Design review: a minibinder for 3-oxoacyl-[acyl-carrier-protein] reductase

The target is 3-oxoacyl-[acyl-carrier-protein] reductase from green plants.

Target sequence: MFFFIKLGRIINIASVVGLTGNAGQANYAAAKAGVIGFTKTVAREYASRNINANVIAPGFIASDMTAELGEELEKKILSNIPLGRYGRPEDVAGLVEFLALSPAASYITGQVLTIDGGMVITGLDLNKDRWLGKSL

Starting binder: NDDEIIEQELPIIITFFKEPGDDGKIERKIKALIKKKFDKFIEREEKLKSKRRTIVKYEFVVIN

Predicted starting complex, target first:
């Protein structure tokens, strides 16, 4: 048999906005949060059928829209991203490929996998100076 | 025994919930990757109307 392990893979693309919300985006945030809850339910119900279900939650990914931002707005956005840059479409596609195709992903189900350059890891406040001040 | 029934393939489903103005770059990269691995896949697009917005559900379905 030359086929790999037969395992169903459901991958739903949401957004970090479904985790954090964003001002002016209530309907968008609610929809993306709903995808998260739905996917977790699917993961529980379909595990016995050999089907994994996961959410990818991208942050800011380079697009035609981000290319048209003014320099000052771009600096503000990037200051909230620890890696200091937008993600690329290839970054999201690579995670999808891993979750969809890799045997190494077979134990990953019911998860929300952020791919956001570290943007939402604090959830509250990203304050490098405060941490360094306390350490020093 | 029912070997034909047992050999049902399990799907790979990748779903995006797109907003207007999405440039589709992520989807094209994913499509290119899927095409390298599989000879056959299905693309589905469905417009989901909710009140005052249209959200596009776009999915790749791989059935081997």
């Amino acid at each position: 048999m030359f086929f790999f392990i037969k395992l169903g893979r459901i991958i739903n693309i949401a957004s970090v906005v479904g985790l954090t919300g964003n001002a002016g985006q209530a309907n968008y945030a609610a929809a993306k949060a709903g995808v998260i809850g739905f996917t977790k339910t699917v993961a529980r119900e379909y595990a016995s059928r050999n089907i994994n279900a996961n959410v990818i939650a991208p942050g800011f990914i380079a697009s035609d829209m981000t290319a048209e931002l003014g320099e000052e707005l771009e600096k503000k956005i990037l200051s909230n991203i620890p890696l200091g840059r937008y993600g690329r479409p290839e970054d999201v596609a690579g995670l999808v490929e891993f979750l969809a195709l890799s045997p190494a992903a077979s134990y990953i189900t019911g998860q929300v996998l952020t791919i956001d350059g570290g943007m939402v890891i604090t959830g509250l406040d990203l304050n490098k100076d405060r941490w360094l001040g306390k350490s020093l | 025994n029912d070997d034909e029934i047992i050999e049902q393939e399990l799907p790979i489903i990748i779903t995006f919930f797109k907003e207007p103005g999405d440039d589709g770059k992520i989807e094209r990269k994913i499509k290119a990757l899927i095409k390298k691995k599989f000879d056959k896949f299905i693309e589905r697009e469905e417009k989901l109307k909710s009140k005052r917005r249209t959200i596009v559900k776009y999915e790749f379905v791989v059935i081997n």

All structures and outcomes here are computed predictions, and none has been tested by experiment.

1. Leu10Gln+Asp23Lys is made on the starting binder, the first template. Strand residue Leu10 lies against target Lys6 and Leu7, while loop residue Asp23 touches target Ser63 and hydrogen-bonds to the backbone of the like-charged Asp64. Predicted binding is about the same, so the template stays. Gln10 keeps the packing and bonds to the backbone of target Arg49, but Lys23 finds no lasting partner despite the charge reversal.

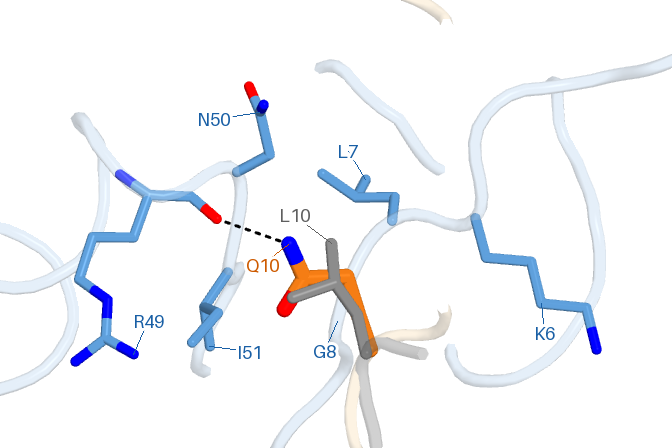
Leu10Gln near target Lys6, Leu7 and Arg49, with the old side chain gray, the new one orange and target residues blue. In every panel, a dashed line is a polar contact in that particular model; the text goes by what most predictions agree on, which may be fewer bonds.

2. Leu33Ala shortens a binder helix residue that rests on target Ala93 and Glu97. The edit is predicted to be harmless but is not kept. The binder shifts, bringing Ala33 against target Pro89 and binder Lys29 into a salt bridge with target Asp64, which may compensate for the smaller side chain.

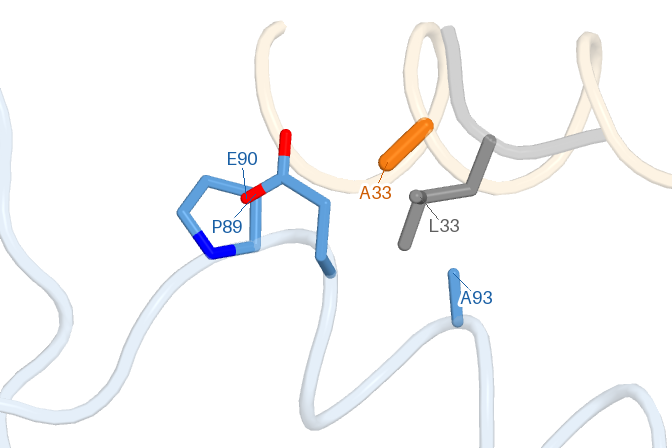
Leu33Ala near target Pro89, Glu90 and Ala93, with the old binder overlaid on the new position.

3. In Ile13Thr+Ile26Val, Ile13 pairs through its backbone with target Arg9 and Ile11, and helix residue Ile26 contacts target Ile61, Pro89 and Val92. The variant ranks level with the template, which stays. Thr13 preserves the pairing and touches target Ile10, while Val26 loses Ile61. Both remain beta-branched, which may explain the tolerance.

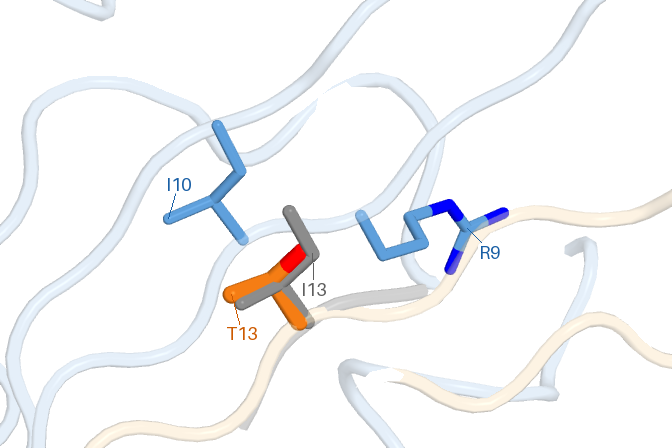
Ile13Thr beside target Arg9 and Ile10.

4. Ile13Trp+Lys37Tyr puts aromatics at that same paired strand position and at helix residue Lys37, which touches target Leu101. The variant ranks worse and is dropped. The model cannot place it reliably on the target. Tryptophan may crowd the strand pairing, but its effect cannot be separated from the tyrosine's.

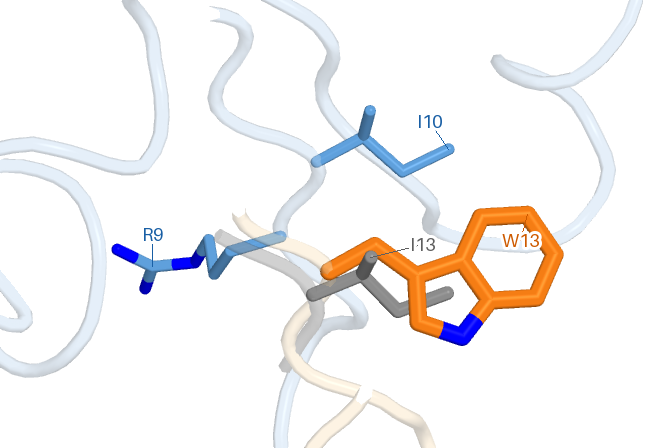
Ile13Trp beside target Arg9 and Ile10.

5. Lys37Phe+Asn64Val again replaces the binder lysine next to target Leu101, along with a terminal residue that has no stable contact. The modelled interaction is essentially unchanged, and the template stays. The binder moves, with Phe37 settling on target Ala93 and Glu97 and Val64 remaining free. A ring can therefore fit at 37, which casts some suspicion on Trp13 in the previous variant.

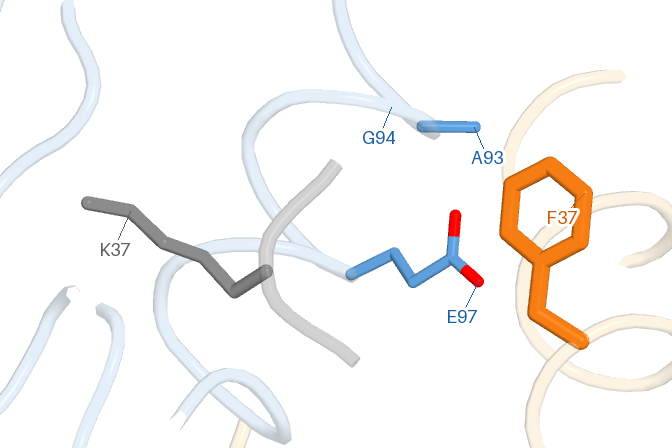
Lys37Phe near target Ala93, Gly94 and Glu97, with the old binder overlaid on the new position.

6. Ile12Tyr+Ile26Leu changes a strand residue that grazes target Arg9, Ala100 and Leu101, and the helix residue on target Ile61, Pro89 and Val92. The calculation disfavors the pair, and it is discarded. No dependable bound arrangement emerges, so contacts cannot show whether the bulk of Tyr12 or the different branching of Leu26 is responsible.

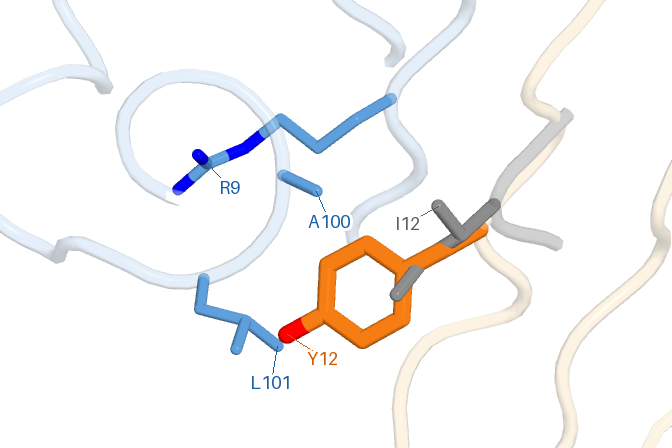
Ile12Tyr near target Arg9, Ala100 and Leu101.

7. Glu19Asp+Asp23Thr alters the binder loop, where Glu19 lies on target Tyr28 and Asp23 meets target Ser63 and Asp64. Predicted binding holds steady, and neither edit is kept. Asp19 only brushes Tyr28, and Thr23 only brushes target Met65, suggesting that the original loop contacts contribute little.

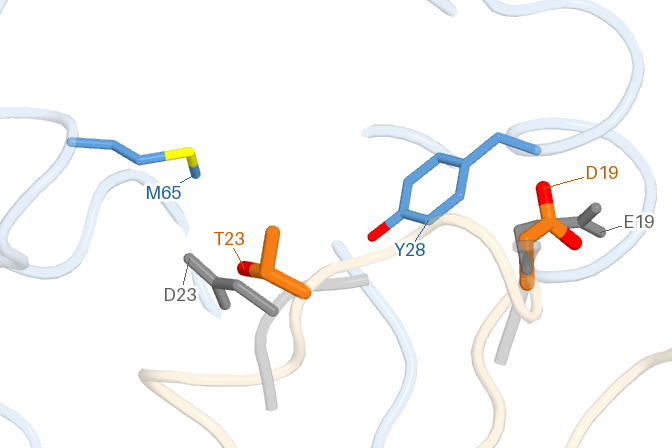
Glu19Asp+Asp23Thr near target Tyr28 and Met65, with the old binder overlaid on the new position.

8. Pro11Glu replaces a strand proline whose backbone bonds to target Arg9. The variant ranks about the same, leaving the template in place. Unlike proline, glutamate has a backbone NH to donate, and it also pairs with target Leu7. Farther along, binder Glu7 now pairs with target Phe3 and Ile5, although this longer sheet brings no net gain here.

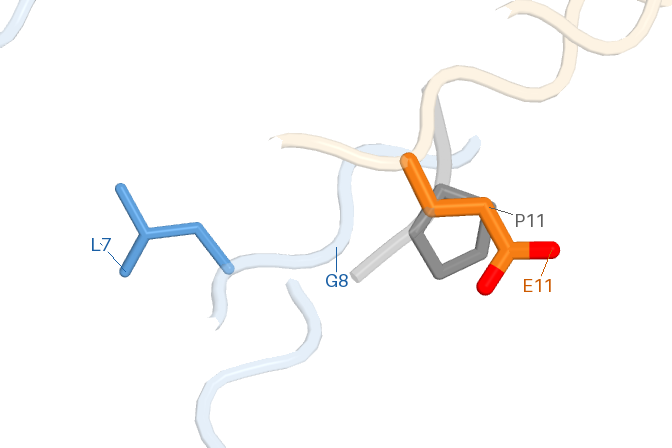
Pro11Glu beside target Leu7 and Gly8.

9. Pro11Thr+Lys18Met changes the same proline, bonded to target Arg9, and a loop lysine with no regular target partner. Predicted binding is far stronger, and this variant becomes the template. Thr11 pairs with target Leu7 and Arg9, and the binder shifts so that its Ile5 pairs with target Met1 and Phe3 and lies against Phe2. Met18 just reaches target Ser15. The extended sheet is a plausible cause, and threonine suits strands, but Glu11 shows that removing proline is not enough, and Met18 may share the credit.

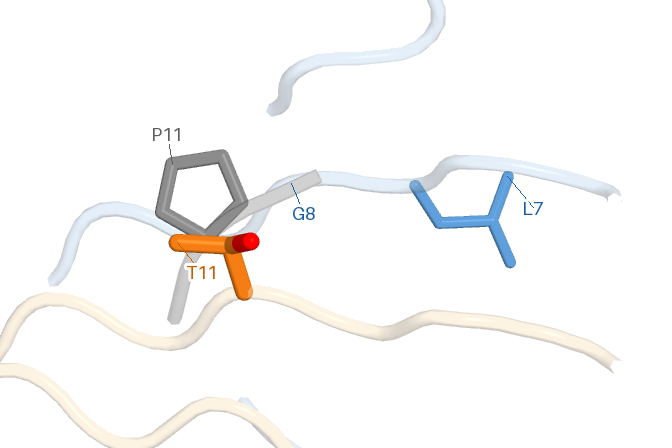
Pro11Thr beside target Leu7 and Gly8.

10. Ala32Lys adds a charge at a binder helix position that does not engage the target. The edit is predicted to be harmless and is not carried forward. Lys32 also stays clear of the target, which probably explains the indifference.

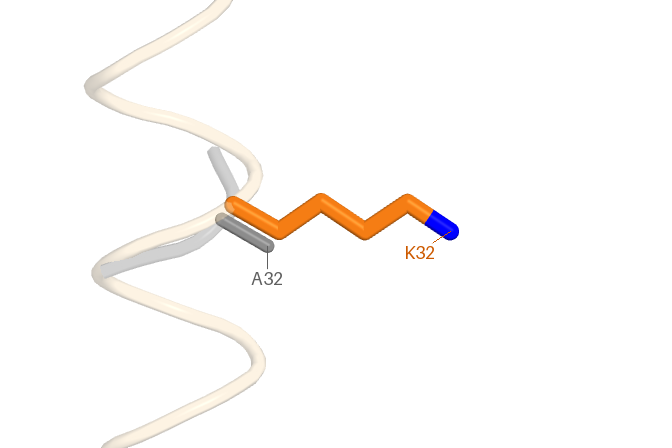
Ala32Lys, with no target residue close enough to be drawn.

11. Phe17Glu+Phe38Gly removes two binder rings. Strand residue Phe17 contacts target Asn12 and Val35 and pairs with the backbone of Ile13 and Ser15, while helix residue Phe38 covers target Leu101. Predicted binding is far weaker, so the template stays. The variant has no trustworthy placement on the target. Lost hydrophobic contact at both sites is a likely cause, and glycine may also loosen the helix, but neither edit is tested alone.

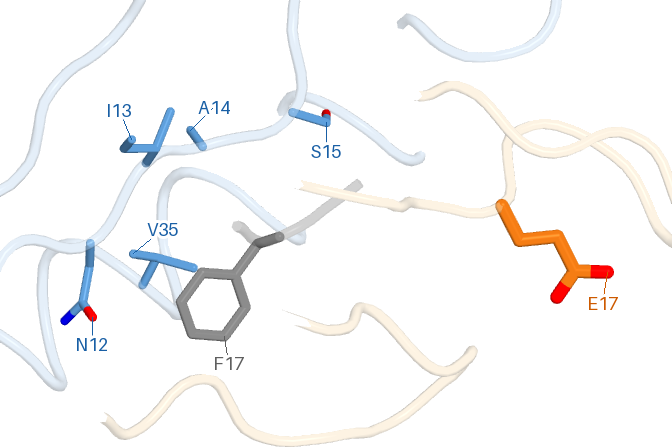
Phe17Glu near target Asn12, Ile13, Ser15 and Val35, with the variant overlaid on the template's position.

12. Lys29Arg+Phe38Glu edits the helix, where Lys29 touches target Pro89 and Phe38 touches target Leu101. The modelled interaction gets weaker, and the variant is set aside. Arg29 keeps Pro89 and forms a salt bridge with target Glu90, but Glu38 loses hold of the target. The added charge pairing probably cannot repay the loss of a ring against leucine.

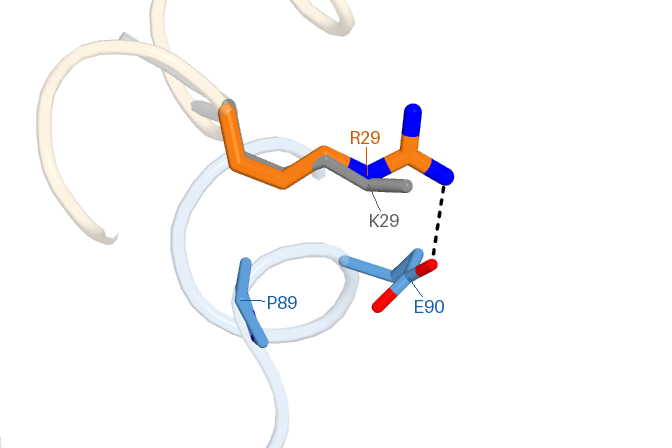
Lys29Arg beside target Pro89 and Glu90.

13. Ile34Leu+Leu48Lys changes a helix residue on target Ala93 and Val96 and a loop residue away from the interface. The calculation favors this variant, which becomes the template. Leu34 reaches target Leu101, binder Thr15 gains a hydrogen bond to target Asn12, and Lys48 makes no lasting target contact. Leucine generally suits helices better than isoleucine, and lysine suits a solvent-facing loop, so either edit could contribute.

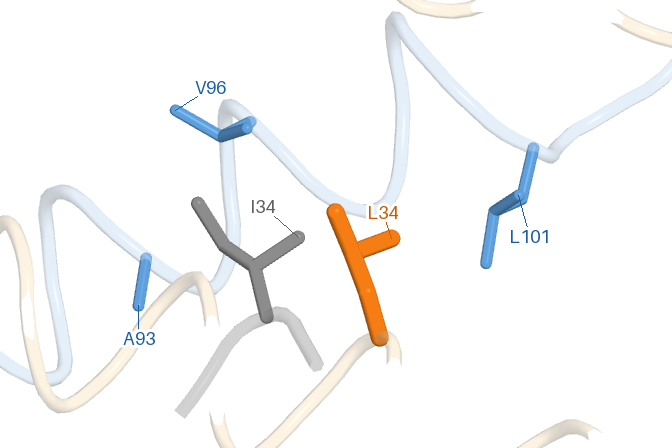
Ile34Leu near target Ala93, Val96 and Leu101.

14. Ile12Met+Pro20Ile replaces the strand residue now resting on target Ala100 and a loop proline that is off the target. Predicted binding changes little, and the template stays. Met12 reaches both Ala100 and target Leu101, while Ile20 remains unengaged. A flexible hydrophobic chain seems to fit at 12 without adding much.

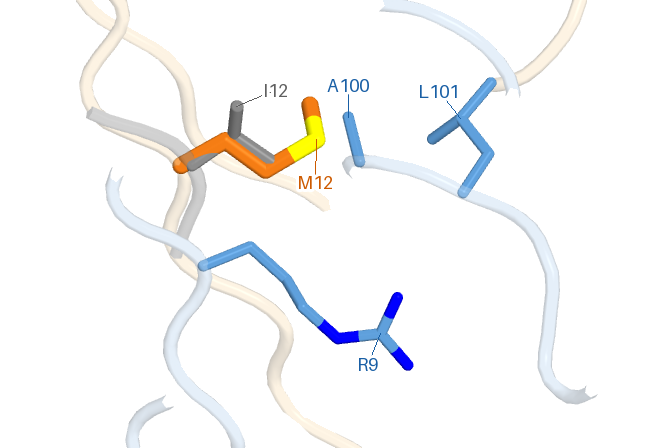
Ile12Met near target Arg9, Ala100 and Leu101.

15. Thr11Trp enlarges the strand residue whose backbone pairs with target Leu7 and Arg9. The modelled interaction gets stronger, and this variant is the new template. Trp11 keeps the same pairing, and the binder shifts, bringing its Ile30 onto target Pro89 and Val92 and its Leu33 onto Pro89. The gain belongs to this edit, but the contacts do not explain it well: the ring has no clear packing partner, and those helix contacts also appear in variant 14 without benefit.

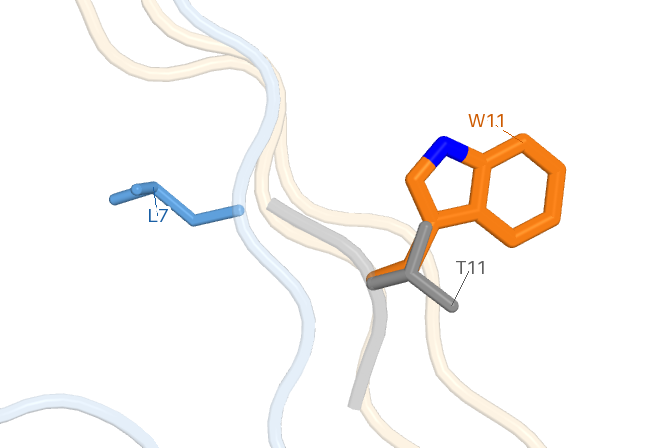
Thr11Trp beside target Leu7.

16. In Ile5Asp+Glu19Leu, strand residue Ile5 pairs with target Met1 and Phe3 and touches Phe2, while loop residue Glu19 touches target Ser15. The variant ranks alongside the template and is not adopted. Asp5 retains all those contacts, and Leu19 adds target Tyr28. Position 5 seems to work mainly through its backbone.

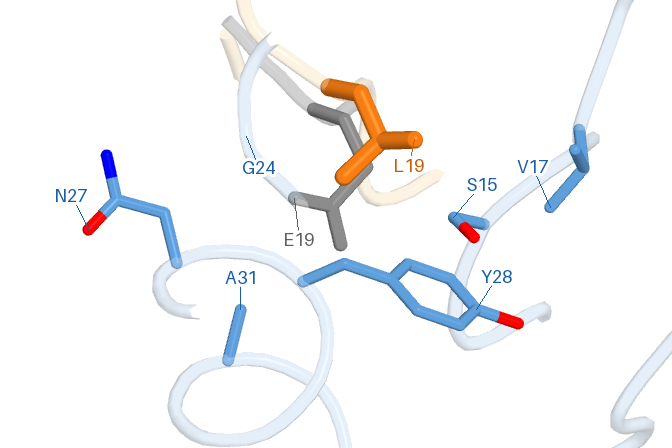
Glu19Leu near target Ser15 and Tyr28.

17. Glu9Val+Leu34Ala involves both strand and helix. Glu9 lies on target Phe4 and pairs with Ile5 and Leu7, and Leu34 sits on target Ala93 and Val96 in this template. The variant ranks far worse and is dropped. The binder shifts, Val9 keeps only the Leu7 pairing, and binder Ile5 loses target Met1 and Phe2. Ala34 hardly reaches its former partners. A fraying sheet and an underfilled helix contact could each account for the decline.

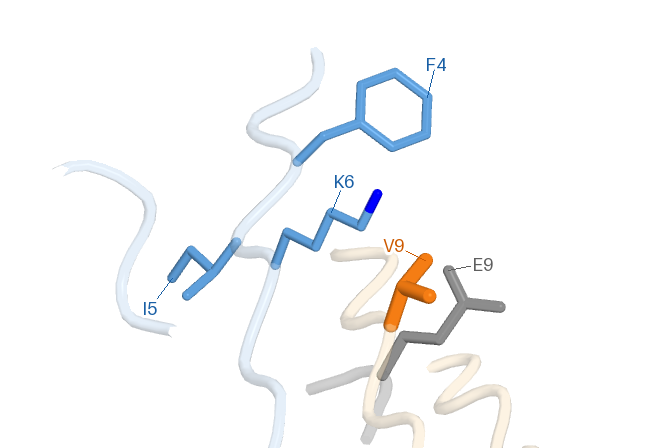
Glu9Val beside target Phe4, Ile5 and Lys6.

18. Glu7Asn+Phe38Tyr changes a strand residue that lies on target Phe2 and Phe4 and pairs with Phe3 and Ile5, plus the helix ring on target Ala100 and Leu101. The pair is predicted to be harmful and is not kept. Asn7 holds the pairing and Phe4 but loses Phe2, while Tyr38 keeps both partners. The shorter chain at 7 may cover the target's rings less well, or the hydroxyl at 38 may be unwelcome in a nonpolar patch.

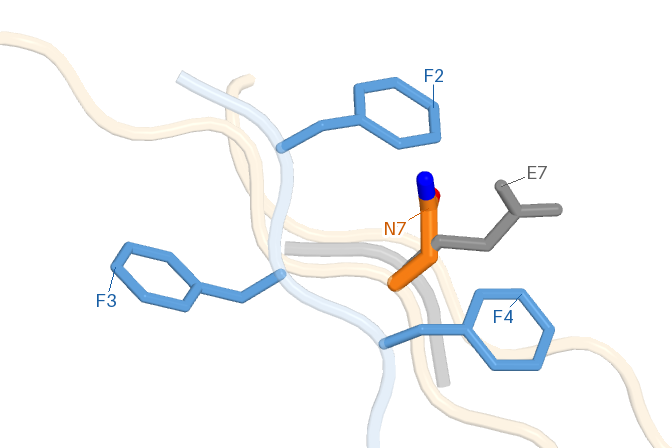
Glu7Asn beside target Phe2, Phe3 and Phe4.

19. Glu19Trp+Asp23Ser edits the loop, where Glu19 contacts target Ser15 and Asp23 skims target Thr20. Predicted binding is weaker, and the template stays. Trp19 lies on target Tyr28 instead of Ser15, and Ser23 has no stable partner. Since earlier substitutions at both positions are tolerated, the bulk of tryptophan is a possible cause, though the contacts do not establish it.

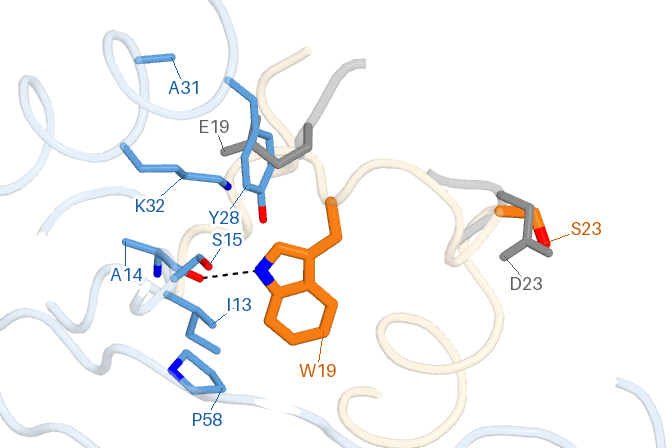
Glu19Trp+Asp23Ser near target Ser15, Tyr28 and Lys32.

The best design is variant 15, which carries Pro11Trp+Lys18Met+Ile34Leu+Leu48Lys relative to the start. It ranks far better than the starting binder, and its interface is predicted with confidence.

Final binder: NDDEIIEQELWIIITFFMEPGDDGKIERKIKALLKKKFDKFIEREEKKKSKRRTIVKYEFVVIN

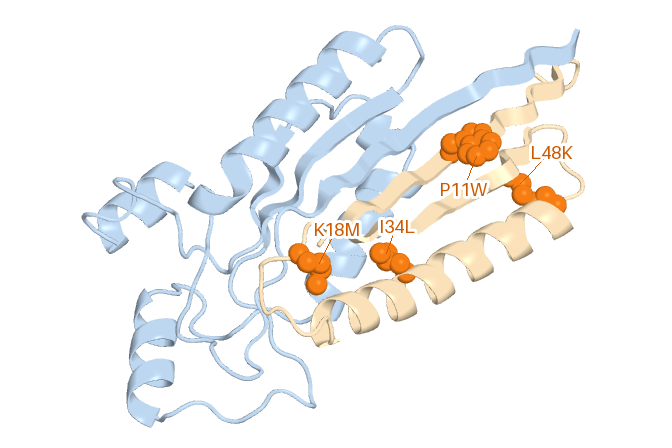
The final complex, with the target pale blue, the binder pale orange and side chains that differ from the start as orange spheres.

The predictions favor a long binder strand, through position 17, paired with the target's backbone from Met1 to Ile13. Position 11 does best as tryptophan, which, unlike proline, can donate a backbone hydrogen bond. Glu7 and Glu9 lie against the target's Phe2 and Phe4 and are worth keeping. Hydrophobic Ile12, Ile14 and Phe17 meet target Ala100, Val96 and Val35 respectively, and position 13 accepts isoleucine or threonine.

The calculation also favors a hydrophobic binder helix face along the target's helix from Pro89 to Leu101: Ile26 and Ile30 near Pro89, Leu34 on Ala93 and Val96, and Phe38 on Ala100 and Leu101. Binder positions 5, 32, 33 and 37 appear more forgiving, and added salt bridges show no clear benefit.

The changes to avoid are large aromatics at 12, 13 or 19, glutamate at 17, asparagine at 7, valine at 9, leucine at 26, alanine at 34, and glycine, glutamate or tyrosine at 38. Each is disfavored only alongside a second edit, so these cautions are provisional.